# Nanobody replacements at the surface of a fungal SGNH esterase

A helix-borne tryptophan lay in the modelled binding site, among acidic side chains and loops carrying tyrosines. The target was an SGNH hydrolase-type esterase domain-containing protein from leotiomyceta, and the binder was a nanobody. Structures and outcomes alike were computed, so every statement about binding is a prediction and none a measurement.

Target sequence: MVFGDSYSTTGSWFPGDKSSTRNPIGNPSMPGQTTSGGLNWVGQVTSQLNNSLVLTYDFAVTGATTDKELVDTYASDCFDDQVDTFHSNLASKPSYAPWTPKNTLAAVWIGINDVGENFWDRRPAPIDTILDRYFELLQILYDDGVRKFVLLTIPPFDRAPVMIGQSQIDLKQLRSDIDTYNSDIAQRLTAFKNANRGVTAQVFDTAPYFEVAMNNPKAYGAPDATCVNSDGVSCLWHDNYHPGLAIHKLVALGFVDALTGSFF

Starting nanobody: EVQLAESGGGLVEPGGSLRLSCAASGRIFFFSDMGWGRQAPGKQRELVATIDFRGTTNYVDSVKGRFTISRDNAKNTVYLQMNSLKPEDTAVYYCNATPSTPYDPLKDSWGQGTQVTVSS

Modelled complex:
Amino acid sequence: MVFGDSYSTTGSWFPGDKSSTRNPIGNPSMPGQTTSGGLNWVGQVTSQLNNSLVLTYDFAVTGATTDKELVDTYASDCFDDQVDTFHSNLASKPSYAPWTPKNTLAAVWIGINDVGENFWDRRPAPIDTILDRYFELLQILYDDGVRKFVLLTIPPFDRAPVMIGQSQIDLKQLRSDIDTYNSDIAQRLTAFKNANRGVTAQVFDTAPYFEVAMNNPKAYGAPDATCVNSDGVSCLWHDNYHPGLAIHKLVALGFVDALTGSFF
Amino acid sequence: EVQLAESGGGLVEPGGSLRLSCAASGRIFFFSDMGWGRQAPGKQRELVATIDFRGTTNYVDSVKGRFTISRDNAKNTVYLQMNSLKPEDTAVYYCNATPSTPYDPLKDSWGQGTQVTVSS
Repeated sequence: MVFGDSYSTTGSWFPGDKSSTRNPIGNPSMPGQTTSGGLNWVGQVTSQLNNSLVLTYDFAVTGATTDKELVDTYASDCFDDQVDTFHSNLASKPSYAPWTPKNTLAAVWIGINDVGENFWDRRPAPIDTILDRYFELLQILYDDGVRKFVLLTIPPFDRAPVMIGQSQIDLKQLRSDIDTYNSDIAQRLTAFKNANRGVTAQVFDTAPYFEVAMNNPKAYGAPDATCVNSDGVSCLWHDNYHPGLAIHKLVALGFVDALTGSFF
Repeated sequence: EVQLAESGGGLVEPGGSLRLSCAASGRIFFFSDMGWGRQAPGKQRELVATIDFRGTTNYVDSVKGRFTISRDNAKNTVYLQMNSLKPEDTAVYYCNATPSTPYDPLKDSWGQGTQVTVSS
């Protein structure tokens, strides 16, 4: 199961076709509707890097925050709505998705837009309030029977092309919010594991996989670290905010490696 | 919601100068290519100057060397400095925001316009 925003969405619509051998993301047809210019890290993990059949329910929605009542957004569904969809439809382990605590992983990559929306409004993100809600939502998943979690860190999107021309003062505030968010997730996950029996959970740090490409763009087929190309391959960035295929592949490889022996 | 707010139009003599301003919300400003269009009486509206998130500018030939588009990222504001104004520059000038990413639900947006009149 995947929860998140534009960095993780495949355009799956829950009432549509369910995940199957024929299409492991259910809908739409692979690679799905992504922001990468092709197959994103979810599609890579599901269909390219899998050792056995992996069925993925991807609830991620472009523009999602943790909760739009805390951080407003244009997104139709935020992380709270995605968890509600899981709770209302999959918590009963229906015949089309007879998941178990042992065979199911919840991957959560949310917070880019919680920090980003506050940045565009020139204010610090209310990180404690956001993460209180984030972990309330994880508790709902645990109470529904989910036992395996991976929490992906906010990537260094302060280095995205859209950030060109931001003042050093504003970029320092953005970097501070990213670092605080990622540090606080790790602390709160420790508390969550201590409070909830039978949890297997880890933080997956996404930063190294962005940084290796951005520090060596020519090694990944890009002329520099900030160029944009809609083809998803000629630059590291598909548009001014969303990584292309090289970064998504690196994230996917790192994700599988980090979970080798625990889930994969 | 108020998307684009223009100011700075007026009446000026040939060879004079005006500076137009357009303020936008932070999200519109950074996820759009910003620009200025103009519509003279009886003509279609045309983009005359654009500036992207990198600060890269583009101009139509009729204004090159006379008009300068710039941006102030701290104020979410784009400017059009218009120098050496000619009677043919008389038009309503509109601020424009064109989404730079296909995943943003923003539409190509135009302000309400500000009149520039160059007396002949």

Numbering runs sequentially along each chain, with no antibody scheme. Every replacement was made in the nanobody, and each mutant was built on and compared with the best design so far, the working design.

## 1. F30V/F31V

If tested, F30V/F31V should come out far behind the starting design. In CDR1, F30 had lain against target W120 and Q166, and F31 against W120, V162 and Y241. The mutant could not be placed reliably on the target. Two short valines probably could not cover the surface that the rings had shared.

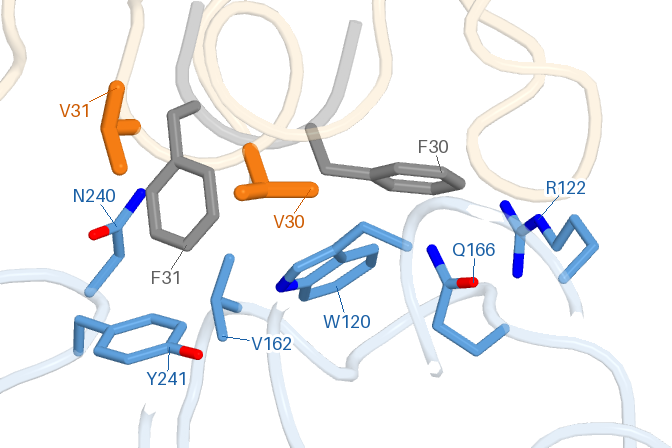
F30V/F31V near target W120, V162, Q166 and Y241, with old side chains gray, new ones orange and target residues blue. Each close-up shows one of several predicted models, with close polar atoms joined by dashes; a bond that most other predictions lack is treated as absent in the text.

## 2. F30Y/S100D

By the model's reckoning, F30Y/S100D was a much weaker binder than the working design, and its position on the target was uncertain. Tyrosine added a hydroxyl to the ring beside target W120. In CDR3, S100 had hydrogen-bonded to target N240, and aspartate may have brought unwelcome charge near the neighbouring D239. Either replacement could have been responsible.

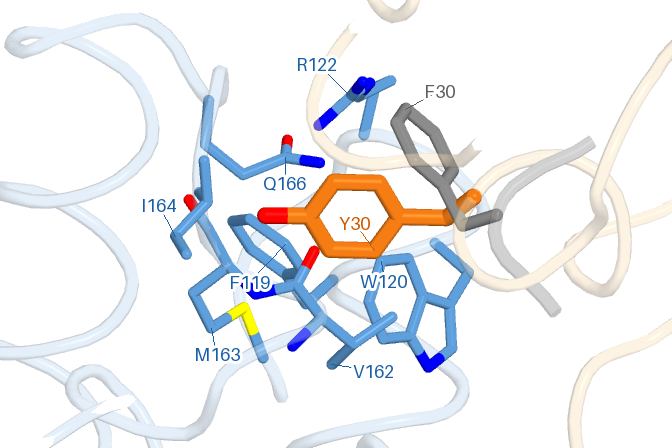
F30Y, laid onto the earlier design's pose, near target W120, V162 and Q166.

## 3. R27D/F30L/Y103N

For R27D/F30L/Y103N, the predicted binding verdict was strongly unfavorable. R27 in CDR1 had touched target Y74 and formed a salt bridge with E117, which aspartate would be expected to repel. F30 lost its ring, as did CDR3's Y103, which had rested on target T35 and H238 and hydrogen-bonded to H238 and the T34 backbone. No dependable model of the complex emerged.

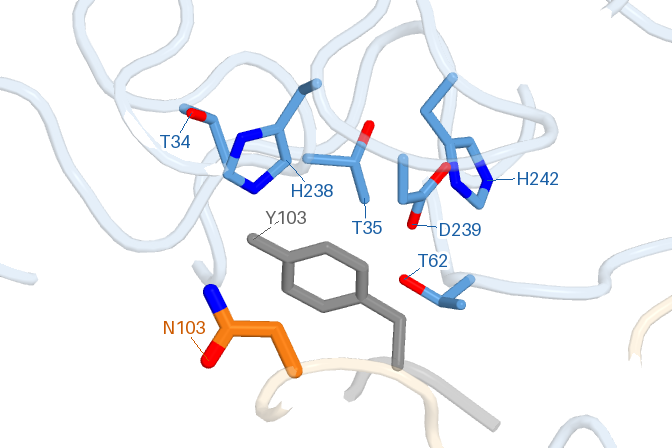
Y103N, laid onto the earlier design's pose, near target T34, T35 and H238.

## 4. R54Q/T101N/P105V

Introduced into the binder, R54Q/T101N/P105V lowered the predicted affinity. R54 in CDR2 had hydrogen-bonded to the backbone of target T226. In CDR3, T101 had bonded to target D239 and P105 had leaned on Y74. Shortening the arginine or loosening the proline's turn might have mattered, but the placement was too uncertain to tell.

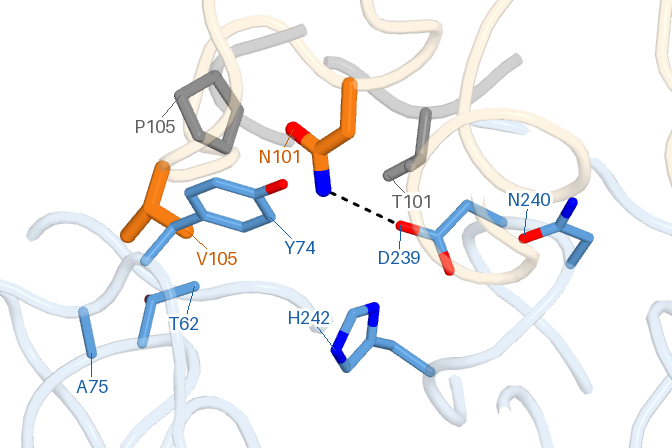
P105V and T101N near target Y74, D239 and N240.

## 5. R27V/F31A/Y103V

In a test, R27V/F31A/Y103V would be expected to fall well short of the working design. It removed the charge facing target E117, the ring among W120, V162 and Y241, and the tyrosine beside H238. The small substitutes presumably left gaps, and the model found no convincing arrangement.

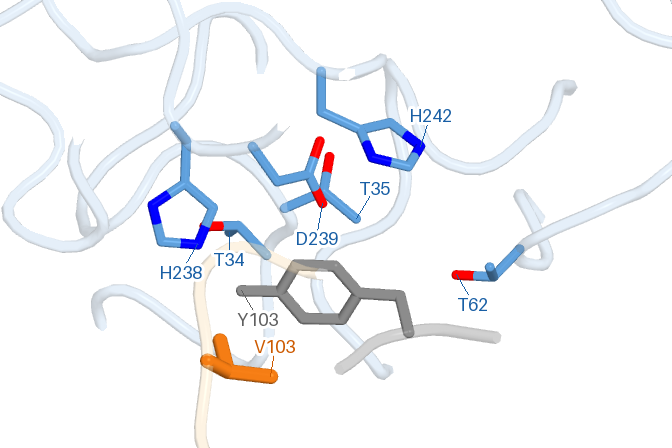
Y103V, laid onto the earlier design's pose, near target T34, T35 and H238.

## 6. R27T/Y103L

The model rated R27T/Y103L a far weaker binder, again without settling on a placement. F30 and F31 were intact, so those rings alone seemed insufficient. Threonine could not form a salt bridge with target E117, nor could leucine supply tyrosine's side-chain hydrogen bonding. The starting design remained the working design.

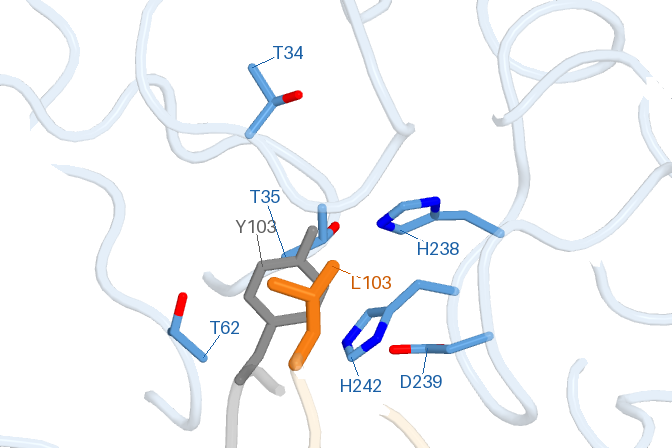
Y103L, laid onto the earlier design's pose, near target T34, T35 and H238.

## 7. F30W/M34I/F53L

For F30W/M34I/F53L, the computed binding verdict was favorable. W30 kept target W120 and Q166 and extended to G165, while binder R27 also came to rest against W120. In CDR2, L53 retained target V162 and N240 but gave up P161. Position 34 made no lasting target contact as either residue.

The broader indole may have helped offset the lost hydrogen bonds from binder T101 to target D239 and from binder Y103 to target H238, though no replacement was isolated. All three were carried forward.

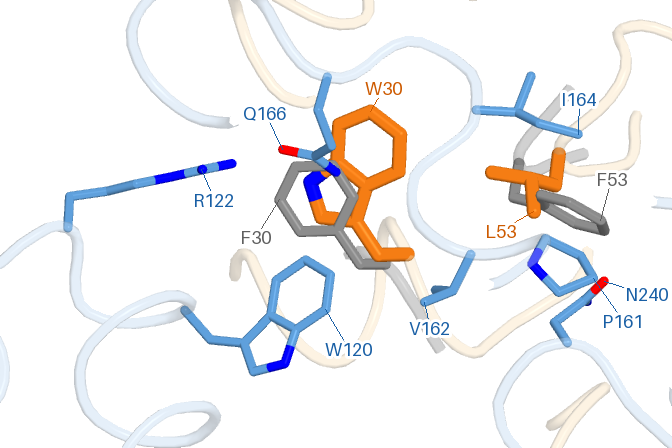
F30W and F53L near target W120, P161, V162, Q166 and N240.

## 8. L53F/R54K

Adding L53F/R54K sharply reduced the predicted affinity. F53 recovered target P161, but K54 held no steady contact, whereas R54 had lain along target I164 and hydrogen-bonded to N240 and the T226 backbone. Binder R27 also left target W120. Lysine preserved the charge, suggesting that arginine's reach and flat hydrogen-bonding head mattered, although the change at 53 could have contributed.

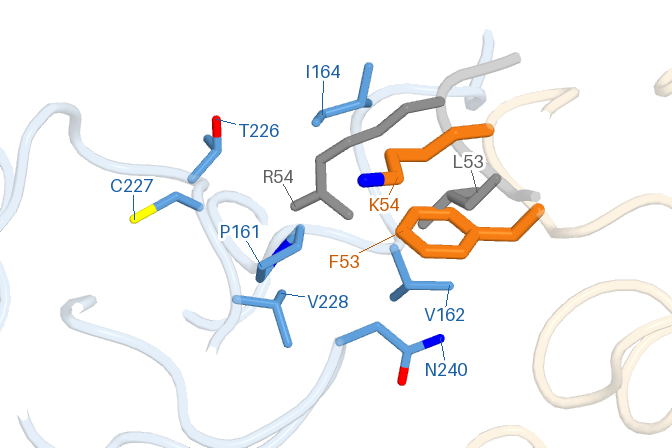
L53F/R54K near target P161, V162, I164, T226 and N240.

## 9. R27F/P105A

If tested, R27F/P105A should trail the working design by a wide margin. R27 had been forming salt bridges with target E117 and D121, bonding to the E117 backbone and lying against W120. Phenylalanine could imitate only the last of these, and alanine offered target Y74 less surface than P105 had. The mutant had no trustworthy placement.

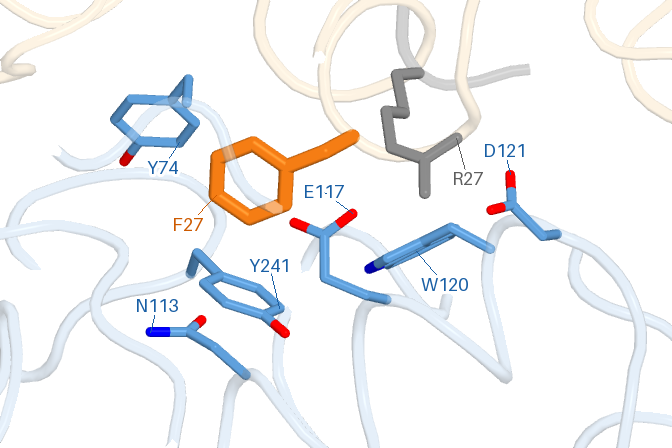
R27F near target E117, W120 and D121.

## 10. W30L/R54H

By the model's estimate, W30L/R54H bound much more weakly than the working design. L30 touched target W120 and V162 but no longer G165 or Q166. H54 kept target I164 and the bond to N240 but missed the T226 backbone. Both shorter side chains apparently lacked reach, and new contacts from framework residue N73 to target I164 and G165 did not compensate.

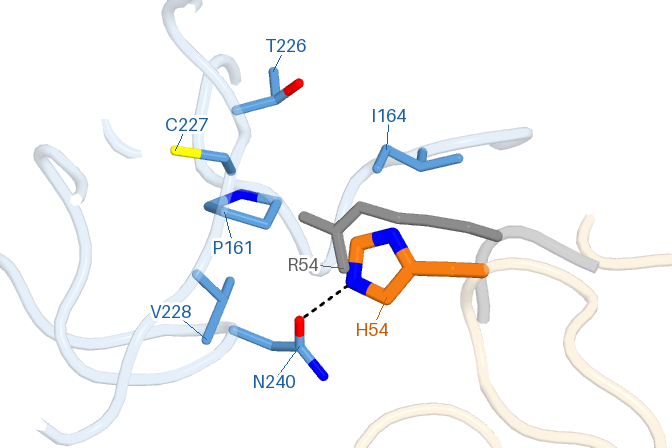
R54H near target I164, T226 and N240.

## 11. W30Q/D104F

The predicted binding verdict on W30Q/D104F was strongly unfavorable. Q30 still touched target W120 and hydrogen-bonded to Q166, but lost G165. In CDR3, F104 met target Y241 and H242 in place of D104's partner, Y74, and binder R27 slipped off target W120. Binder N73 and T101 gained hydrogen bonds, so added polar links seemed a poor trade for the lost packing.

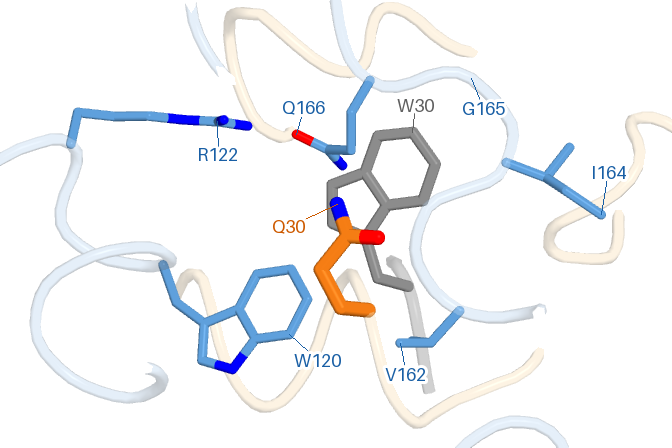
W30Q near target W120, G165 and Q166.

## 12. L53F/T101Y

With L53F/T101Y introduced, the modelled affinity fell steeply. F53 regained target P161, and Y101 added H242 to the existing D239 contact. Binder W30 and F31 picked up target N240, while binder R27 lost W120. These mostly added contacts did not readily explain the drop. Both mutants restoring F53 fared badly, but each carried a second replacement.

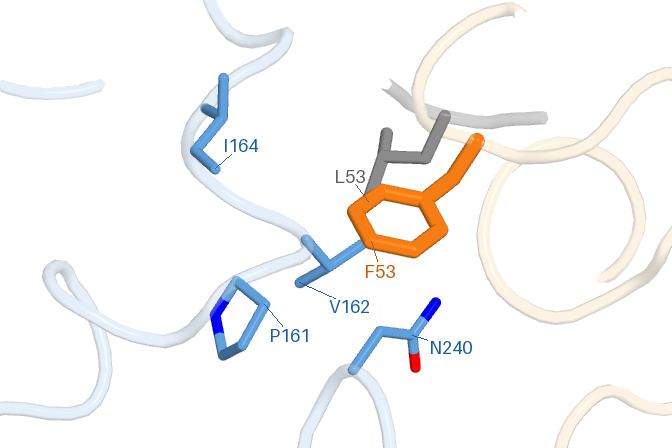
L53F near target P161, V162 and N240.

## 13. T101F/D104P

In a test, T101F/D104P should come out ahead of the working design. Where T101 had touched only target D239, F101 spread across D239, N240 and Y241. P104 kept the contact with target Y74. Binder Y103 gained target T62 and H242, while binder L53 lost N240.

Proline may have stiffened CDR3 while removing a charge near an acidic surface. Since Y101 had appeared in a losing mutant, a ring at 101 was no guarantee. Both replacements entered the working design.

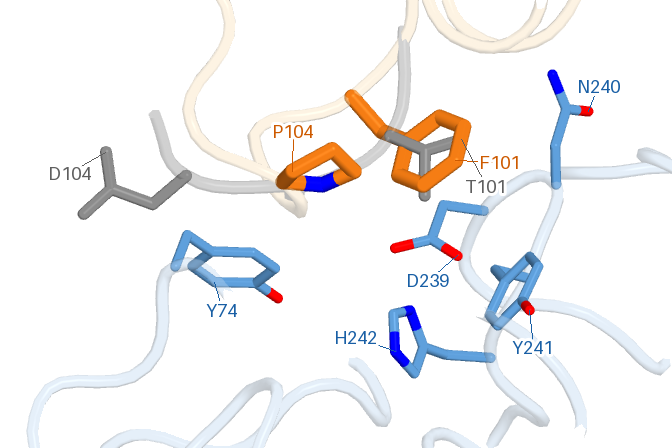
T101F/D104P near target Y74, D239, N240 and Y241.

## 14. S100T/P102F

By the model's reckoning, S100T/P102F was a stronger binder than the working design. S100 had by then only grazed target N240, whereas T100 hydrogen-bonded to it. P102 had lacked a steady partner, and F102 reached target T62. Binder Y103 moved from target T35 and T62 to Y74, and binder F101 released N240. The branched threonine may have steadied its hydroxyl while the new ring covered more surface. Both were kept.

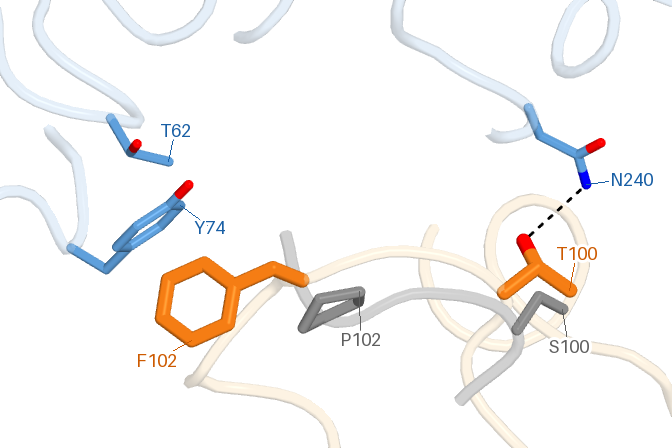
S100T/P102F near target T62, Y74 and N240.

## 15. W30H/P104F

For W30H/P104F, the predicted binding verdict was unfavorable. Like Q30, H30 touched target W120 and bonded to Q166 but lost G165. F104 stayed on target Y74, yet binder P105 left that ring and binder F102 shifted onto it from T62. A smaller ring at 30 or a less constrained CDR3 could have accounted for the decline.

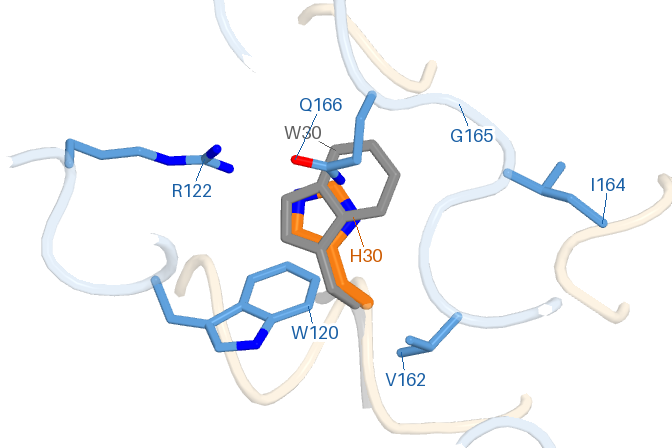
W30H near target W120, G165 and Q166.

## The resulting design

Mutant 14 was the best overall, carrying F30W/M34I/F53L/S100T/T101F/P102F/D104P. It was predicted to bind far better than the start, and its interface was modelled with confidence.

Final nanobody: EVQLAESGGGLVEPGGSLRLSCAASGRIFWFSDIGWGRQAPGKQRELVATIDLRGTTNYVDSVKGRFTISRDNAKNTVYLQMNSLKPEDTAVYYCNATPTFFYPPLKDSWGQGTQVTVSS

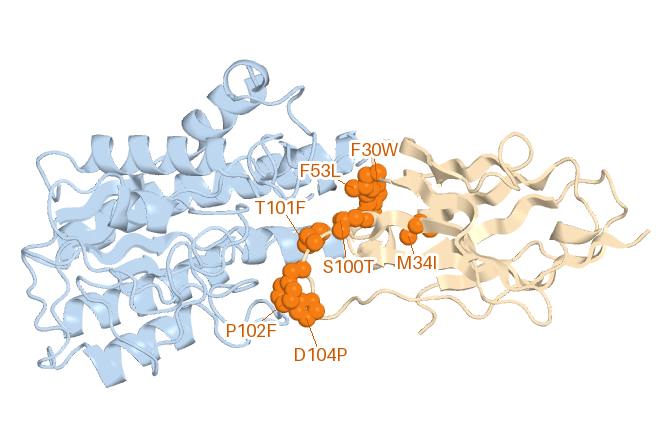
The final complex, with the target pale blue, the binder pale orange and side chains that differ from the start as orange spheres.

## What the target wants

The predictions favored large CDR1 side chains around target W120: tryptophan at 30 reaching G165 and Q166, phenylalanine at 31 meeting V162 and Y241, and arginine at 27 pairing with E117 and D121. In CDR2 they favored leucine at 53 against target V162 and arginine at 54, long enough to reach the T226 backbone.

In CDR3 they favored threonine at 100 bonding to target N240, phenylalanine at 101 over D239 and Y241, and phenylalanine at 102 on T62. Binder Y103, P104 and P105 gathered around target Y74.

The changes to avoid were replacing either arginine, shrinking the rings at 30, 31 or 103, placing aspartate at 100 or phenylalanine at 104, and restoring F53. Every mutant combined replacements, so each of these preferences remains an inference.